User: How does this starting antibody Fv sit on its target, a DUF4398 domain-containing protein from Halioglobus?

Target: MKTLLSIPLFIAATHVSAACYSERPSEAPVLADGSVASKAEMLKSQEAVNDYVAKIRTFLDCNKSRLDDLEHNFYVNEAYSVAGAYNAELQEYRTRDVVAGR

Starting design: VH: QVQLVQSGAEVKKPGASVKVSCKASGYTFTGYYMHWVRQAPGQGLEWMGTIDPKNGGTNYAQKFQGRVSMTRDTSTSTVYMELSSLRYEDTAVYYCARLISIFDSRPLEDEGDDEDYWGQGTLVTVSS VL: QSVLTQPASVSGSPGQSITISCTGTSSDVGEYQSVSWYQQHPGKAPKLMIYEVSKRASGVSSRFSGSKSGNTASLTISGLQAEDEADYYCFSGTLLGIYVFGGGTKLTVL

Backbone model:
């Protein structure tokens, strides 16, 4: 995902979402290793990261009055860390054949 | 090469609306968010909002909520920004821009280039 | 809406180094993780100089460097040249998908 937006706005903008409910994100997804992963594995990783970041966004938006600074900052850092890790694996996936001379 | 080409300058009266277009070429249109940024004469840059061309989802700066609408047409690779209830202070150059993002949701085959691309700007003048 | 605070102006002599600060002041964010810096000459669109705090954009001189400590990002220009005279903006976004430019800093080369 290129940005950390959308999910809280959808929840805030729709009646179907009900009052701001979200479950606590459990754990960061395990990412495919870009040096060896198949396209399908990379797509699953991309989807998993997108879903995880969306859960964090929703959770923080819904619970900001209940969270202390430590827990809030933990999830902010988790979202950025997971996005960065995925970007690194994707870069590896995209360039792995360039070194070998494709 | 990536290009963002915007529609021409506009002169509008207070209370009217303006719709600025931004046609993208040279990259996978649905793989990148598009930002809209404006700059009043002699003033700083002001972020207005984003649109995700893949699904049409938008996020707007609070200042513009209720007055701005961003849309896209994937068949022409074009994004639109419409600003309503224009005031004199809305006189500005309006830019579309494809900015570098932290989370890379590009198609897996698209290497990208970690660069920004900006449209040429569209001057909107609000005068009576 | 979040605000990124920059000094209104800075100045330096050719050959010297200058630093432009960008401090987050919004309690909604607490901090920002990824900062970009833009250079703008009069009548031109902004040009990306630095992204992700410290990475130089393509074709940007190594005289430009970025760093961050706590809620303050810094753009440093070494070996100041006349063409560096421009407006400089920091730019960042929040986890909630809100983006903001700093107020801008006018750099004068004396």

Advisor: It has no reliable pose. All structures here are computed, and each change in binding is a model's assessment of the interface, not a measurement. HC and LC mark the binder's heavy and light chains, other residues belong to the target, and numbering is sequential along each chain.

User: What happens with HC Glu111Trp, LC Asp28Tyr and LC Gly97Lys?

Advisor: Predicted binding is about unchanged, so the start remains the current lead. Trading two acids for aromatics and adding a lysine leaves the pose unsettled.

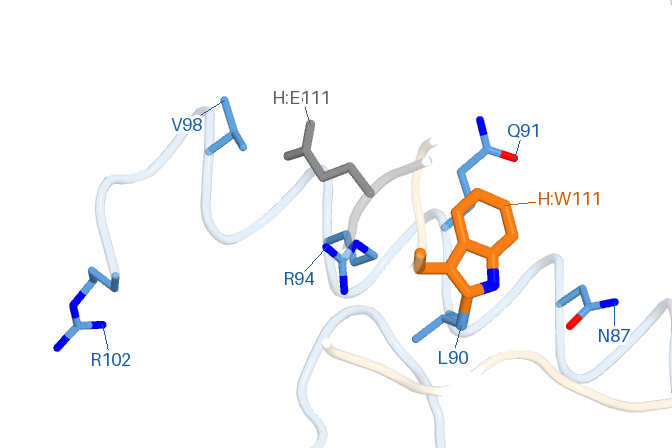
HC Glu111Trp is shown with the old side chain gray, the new one orange and target residues, including Leu90 and Arg94, blue. Throughout, dashed lines are the polar contacts of just the one model drawn; a bond that most other predictions lack is treated as absent in the text.

User: What about HC Tyr32Ala, HC Glu109Tyr and LC Leu96Phe?

Advisor: The modelled interaction stays much the same, and the edits are dropped. Removing one aromatic ring and adding two yields no dependable contacts.

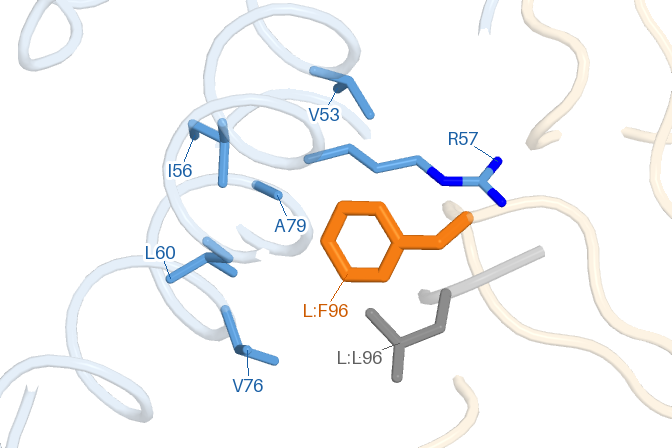
LC Leu96Phe appears near target Arg57 and Val76, with the old binder overlaid on the new pose.

User: And HC Arg106Tyr, HC Glu109Pro and HC Asp110Asn?

Advisor: They are predicted to diminish binding. Three charges leave CDR-H3, but without a settled pose the cause is unclear.

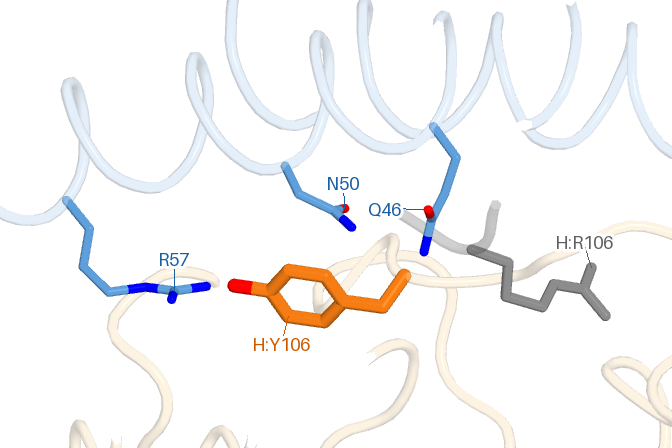
HC Arg106Tyr appears near target Gln46 and Asn50, with the old binder overlaid on the new pose.

User: How do HC Tyr33Leu, LC Leu96Glu and LC Gly97Ser fare?

Advisor: The modelled interaction gets weaker. CDR-H1 loses a ring and CDR-L3 becomes more polar, though placement is still too uncertain to explain the result.

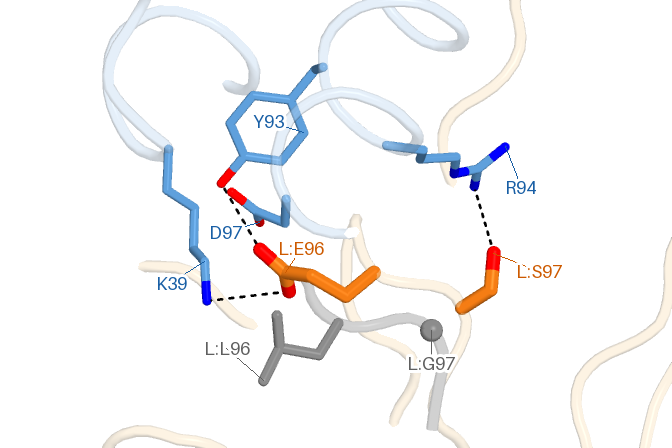
LC Leu96Glu and LC Gly97Ser appear near target Tyr93 and Arg94, with the old binder overlaid on the new pose.

User: What does HC Gly31Asp do?

Advisor: It is predicted to boost binding greatly, and this design becomes the current lead. A defined pose emerges, with CDR-H3 and CDR-L3 against the target's helices. The aspartate makes no lasting target contact, so its effect may be indirect, perhaps through a less flexible CDR-H1.

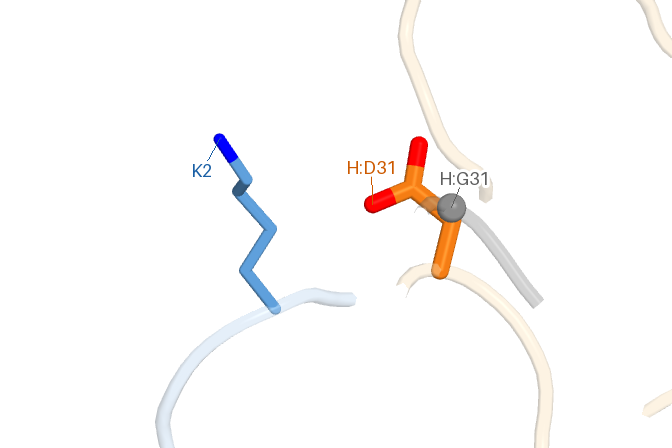
HC Gly31Asp is shown with target Lys2.

User: Building on that, what about HC Leu108Ile?

Advisor: The modelled interaction gets weaker, so the edit is dropped. This CDR-H3 side chain keeps its packing against Lys39, Met42, Leu43 and Tyr93 and adds Gln46 and Leu90. However, the pose moves, HC Phe103 leaves Val76 and Tyr80, and HC Asp104 loses its salt bridge to Arg57, which may outweigh the gains.

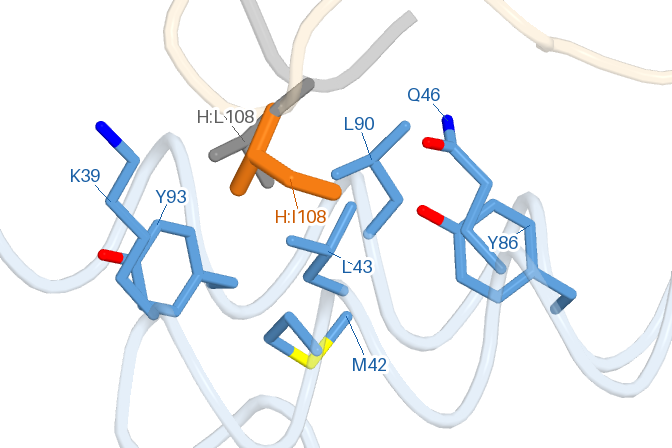
HC Leu108Ile is shown with target Met42, Leu43 and Tyr93.

User: And HC Ser105Ile, LC Glu31Arg and LC Leu96His?

Advisor: Together they are predicted to diminish binding. HC Ser105 hydrogen-bonds to Gln46 and Asn50, whereas isoleucine only rests against them. LC His96 adds a hydrogen bond to Asp61, while LC Arg31 loses glancing contacts with His72 and Val76. The lost polar bonds may matter, but no edit is isolated.

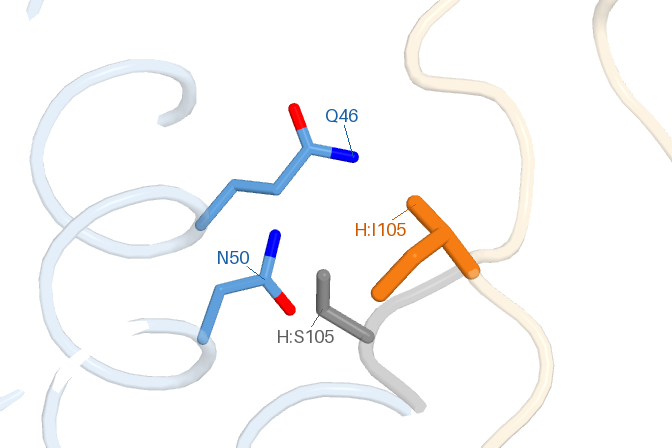
HC Ser105Ile appears near target Gln46 and Asn50, with the old binder overlaid on the new pose.

User: What comes of HC Tyr33Asn, HC Asn55Ala and HC Glu109Ala?

Advisor: This round weakens the modelled interaction. The first two positions have no stable target contact before or after. HC Ala109 and neighbouring HC Leu108 lose their backbone hydrogen bonds to Arg94, suggesting a loosened loop.

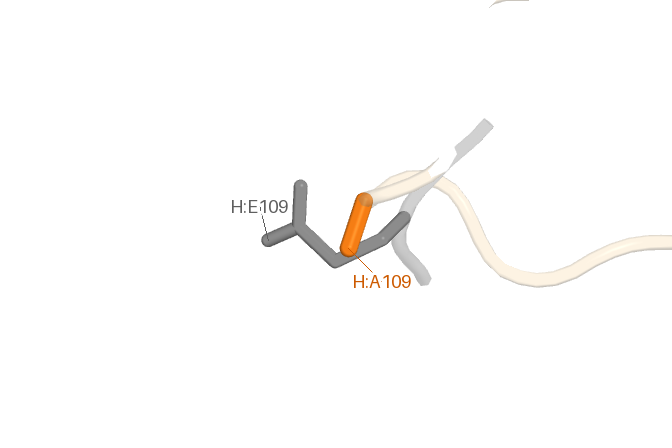
HC Glu109Ala is shown with the old binder overlaid on the new pose and no target residue close enough to draw.

User: What about HC Glu109Asp alone?

Advisor: It is predicted to diminish binding sharply. The glutamate's backbone bonds to Arg94, but with aspartate the binder has no reliable pose. The charge is the same, so length or backbone preference probably matters.

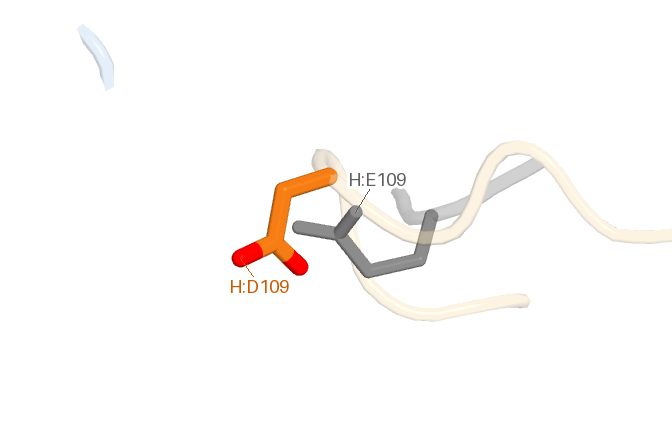
HC Glu109Asp is shown with no target residue within drawing range.

User: And HC Tyr32Phe, HC Asp110Tyr and LC Leu95Asp?

Advisor: The modelled interaction gets much weaker, and the pose becomes uncertain. In the current lead, HC Asp110 forms a salt bridge with Arg94, LC Leu95 nestles against Arg57, Val76 and Ala79, and HC Tyr32 has no regular partner. Removing the bridge or putting a charge in that largely nonpolar patch could each be costly.

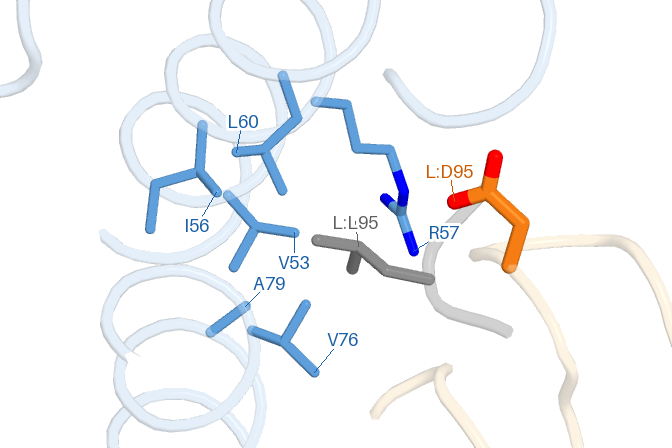
LC Leu95Asp appears near target Arg57, Val76 and Ala79, with the variant overlaid on the earlier pose.

User: How about HC Asp31Glu, HC Asp104Asn and LC Ser27Leu?

Advisor: Predicted binding diminishes. Neutral HC Asn104 swaps the Arg57 salt bridge for a hydrogen bond and loses the backbone bond to Asn87. LC Leu27 reaches His72, and HC Glu31 still lacks a lasting contact. The loss of HC Asp110's bridge to Arg94 may also contribute.

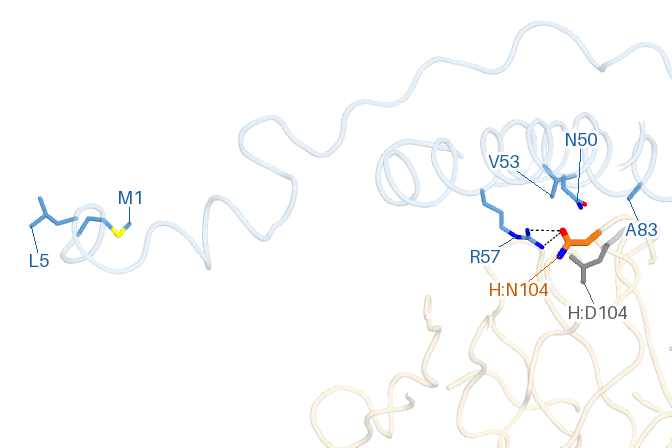
HC Asp104Asn is shown with target Asn50, Val53 and Arg57.

User: What happens with HC Asp104Ser, HC Leu108Ile and LC Glu31Leu?

Advisor: The modelled interaction gets much stronger, and all three join the current lead. Neither HC Ser104 nor LC Leu31 holds a steady contact, so the Arg57 salt bridge goes. But the binder repositions, HC Ile108 adds Leu90, and HC Ile102 settles against Tyr80, Ala83 and Gly84. Since HC Leu108Ile alone weakens predicted binding, the gain seems to depend on one or both companions.

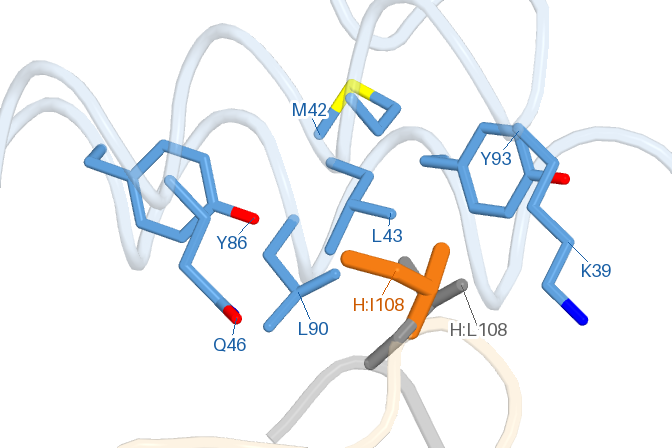
HC Leu108Ile is shown with target Met42, Leu43, Leu90 and Tyr93.

User: And HC Phe103Tyr with HC Ser105Pro?

Advisor: The pair is predicted to boost binding and is carried forward. Proline trades serine's hydrogen bond to Asn50 for packing against Gln46, Val49, Asn50 and Tyr86. HC Tyr103 keeps Ala79 and Tyr80 but leaves Val53, Arg57 and Ala83. As the pose adjusts, the backbones of HC Ser104 and HC Arg106 bond to Asn87. Proline may brace the loop, though the two effects cannot be separated.

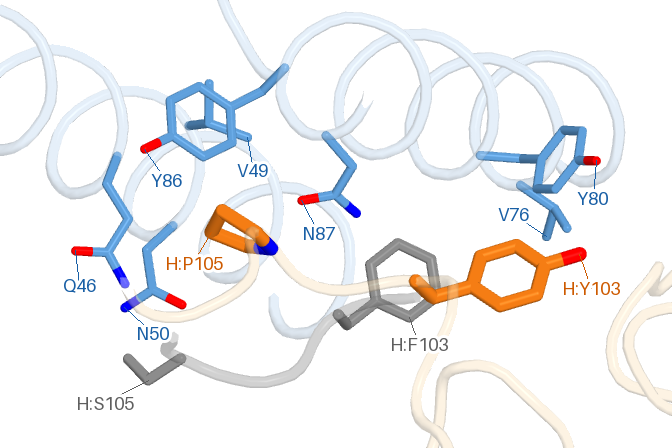
HC Phe103Tyr and HC Ser105Pro are shown with target Val49, Tyr80 and Tyr86.

User: What about HC Pro105Val and LC Leu31Glu?

Advisor: They make the modelled interaction far weaker. Valine covers much of proline's patch but lacks its backbone constraint. In CDR-L1, LC Leu31 by now rests on Asn73 and Val76, while glutamate turns to His72. Either a looser CDR-H3 or lost nonpolar packing could be responsible.

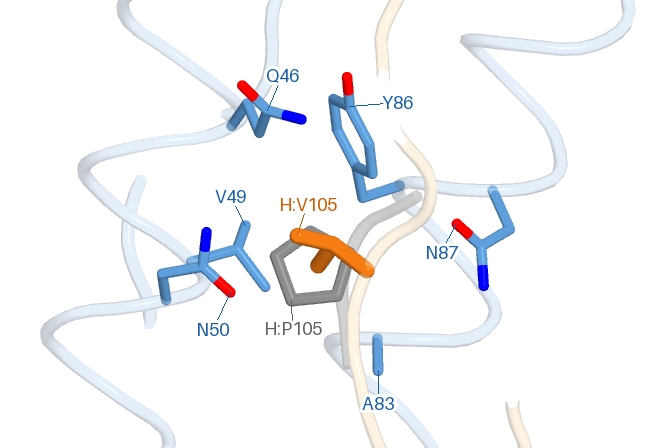
HC Pro105Val is shown with target Gln46, Val49 and Tyr86.

User: How do HC Pro105Arg, LC Leu95Tyr and LC Leu96Glu fare?

Advisor: They are predicted to diminish binding greatly. Arginine only grazes Asn50, and both flanking backbone bonds to Asn87 vanish. LC Glu96 replaces packing on Arg57 and Asp61 with a negative charge near Asp61, probably causing repulsion. LC Tyr95 reaches further, to Val53, Ile56 and Leu60, without rescuing the set.

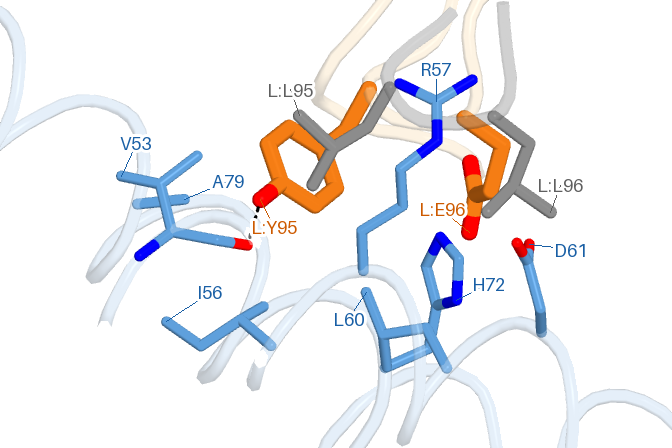
LC Leu95Tyr and LC Leu96Glu are shown with target Arg57, Leu60 and Asp61.

User: And HC Tyr103His with HC Pro105Ala?

Advisor: The modelled interaction gets weaker, so the current lead stands. Histidine gains hydrogen bonds to Tyr80 and, through its backbone, Arg57, but leaves Ala79. Alanine trades packing on Asn50 for a backbone bond, and LC Glu52 loses Tyr80. The new bonds apparently do not make up for lost packing or rigidity.

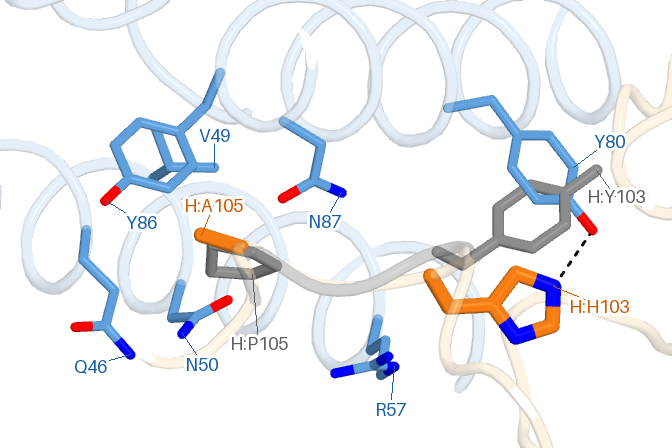
HC Pro105Ala and HC Tyr103His are shown with target Asn50, Tyr80 and Tyr86.

User: Which design comes out best, and what does this target want?

Advisor: The best carries HC Gly31Asp, HC Phe103Tyr, HC Asp104Ser, HC Ser105Pro, HC Leu108Ile and LC Glu31Leu. It has a confidently modelled interface and far stronger predicted binding than the start.

Final design: VH: QVQLVQSGAEVKKPGASVKVSCKASGYTFTDYYMHWVRQAPGQGLEWMGTIDPKNGGTNYAQKFQGRVSMTRDTSTSTVYMELSSLRYEDTAVYYCARLISIYSPRPIEDEGDDEDYWGQGTLVTVSS VL: QSVLTQPASVSGSPGQSITISCTGTSSDVGLYQSVSWYQQHPGKAPKLMIYEVSKRASGVSSRFSGSKSGNTASLTISGLQAEDEADYYCFSGTLLGIYVFGGGTKLTVL

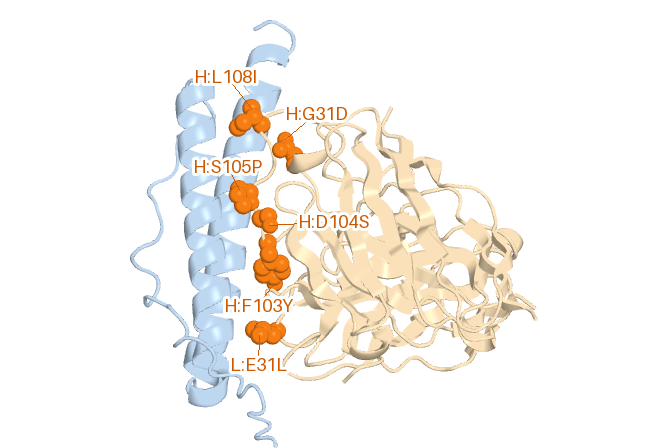
The whole complex is shown with the target pale blue, the binder pale orange and side chains that differ from the start as orange spheres.

The predictions favor a CDR-H3 that packs along the helices: HC Ile102 and aromatic HC Tyr103 on Tyr80, rigid HC Pro105 against Val49 and Tyr86, and aliphatic HC Ile108 on Met42 and Leu43. Backbone bonds to Asn87 and Arg94 hold the loop, while acidic HC Glu109 and HC Asp113 pair with Lys39 and Arg94.

They also favor nonpolar light-chain contacts, with LC Leu31 and LC Leu95 on Val76 and LC Leu96 on Arg57, and they prefer HC Asp31 to glycine despite its lack of steady contact. They argue against shortening HC Glu109 and, less surely because those edits come in groups, against replacing HC Pro105 or putting acids in place of those three leucines.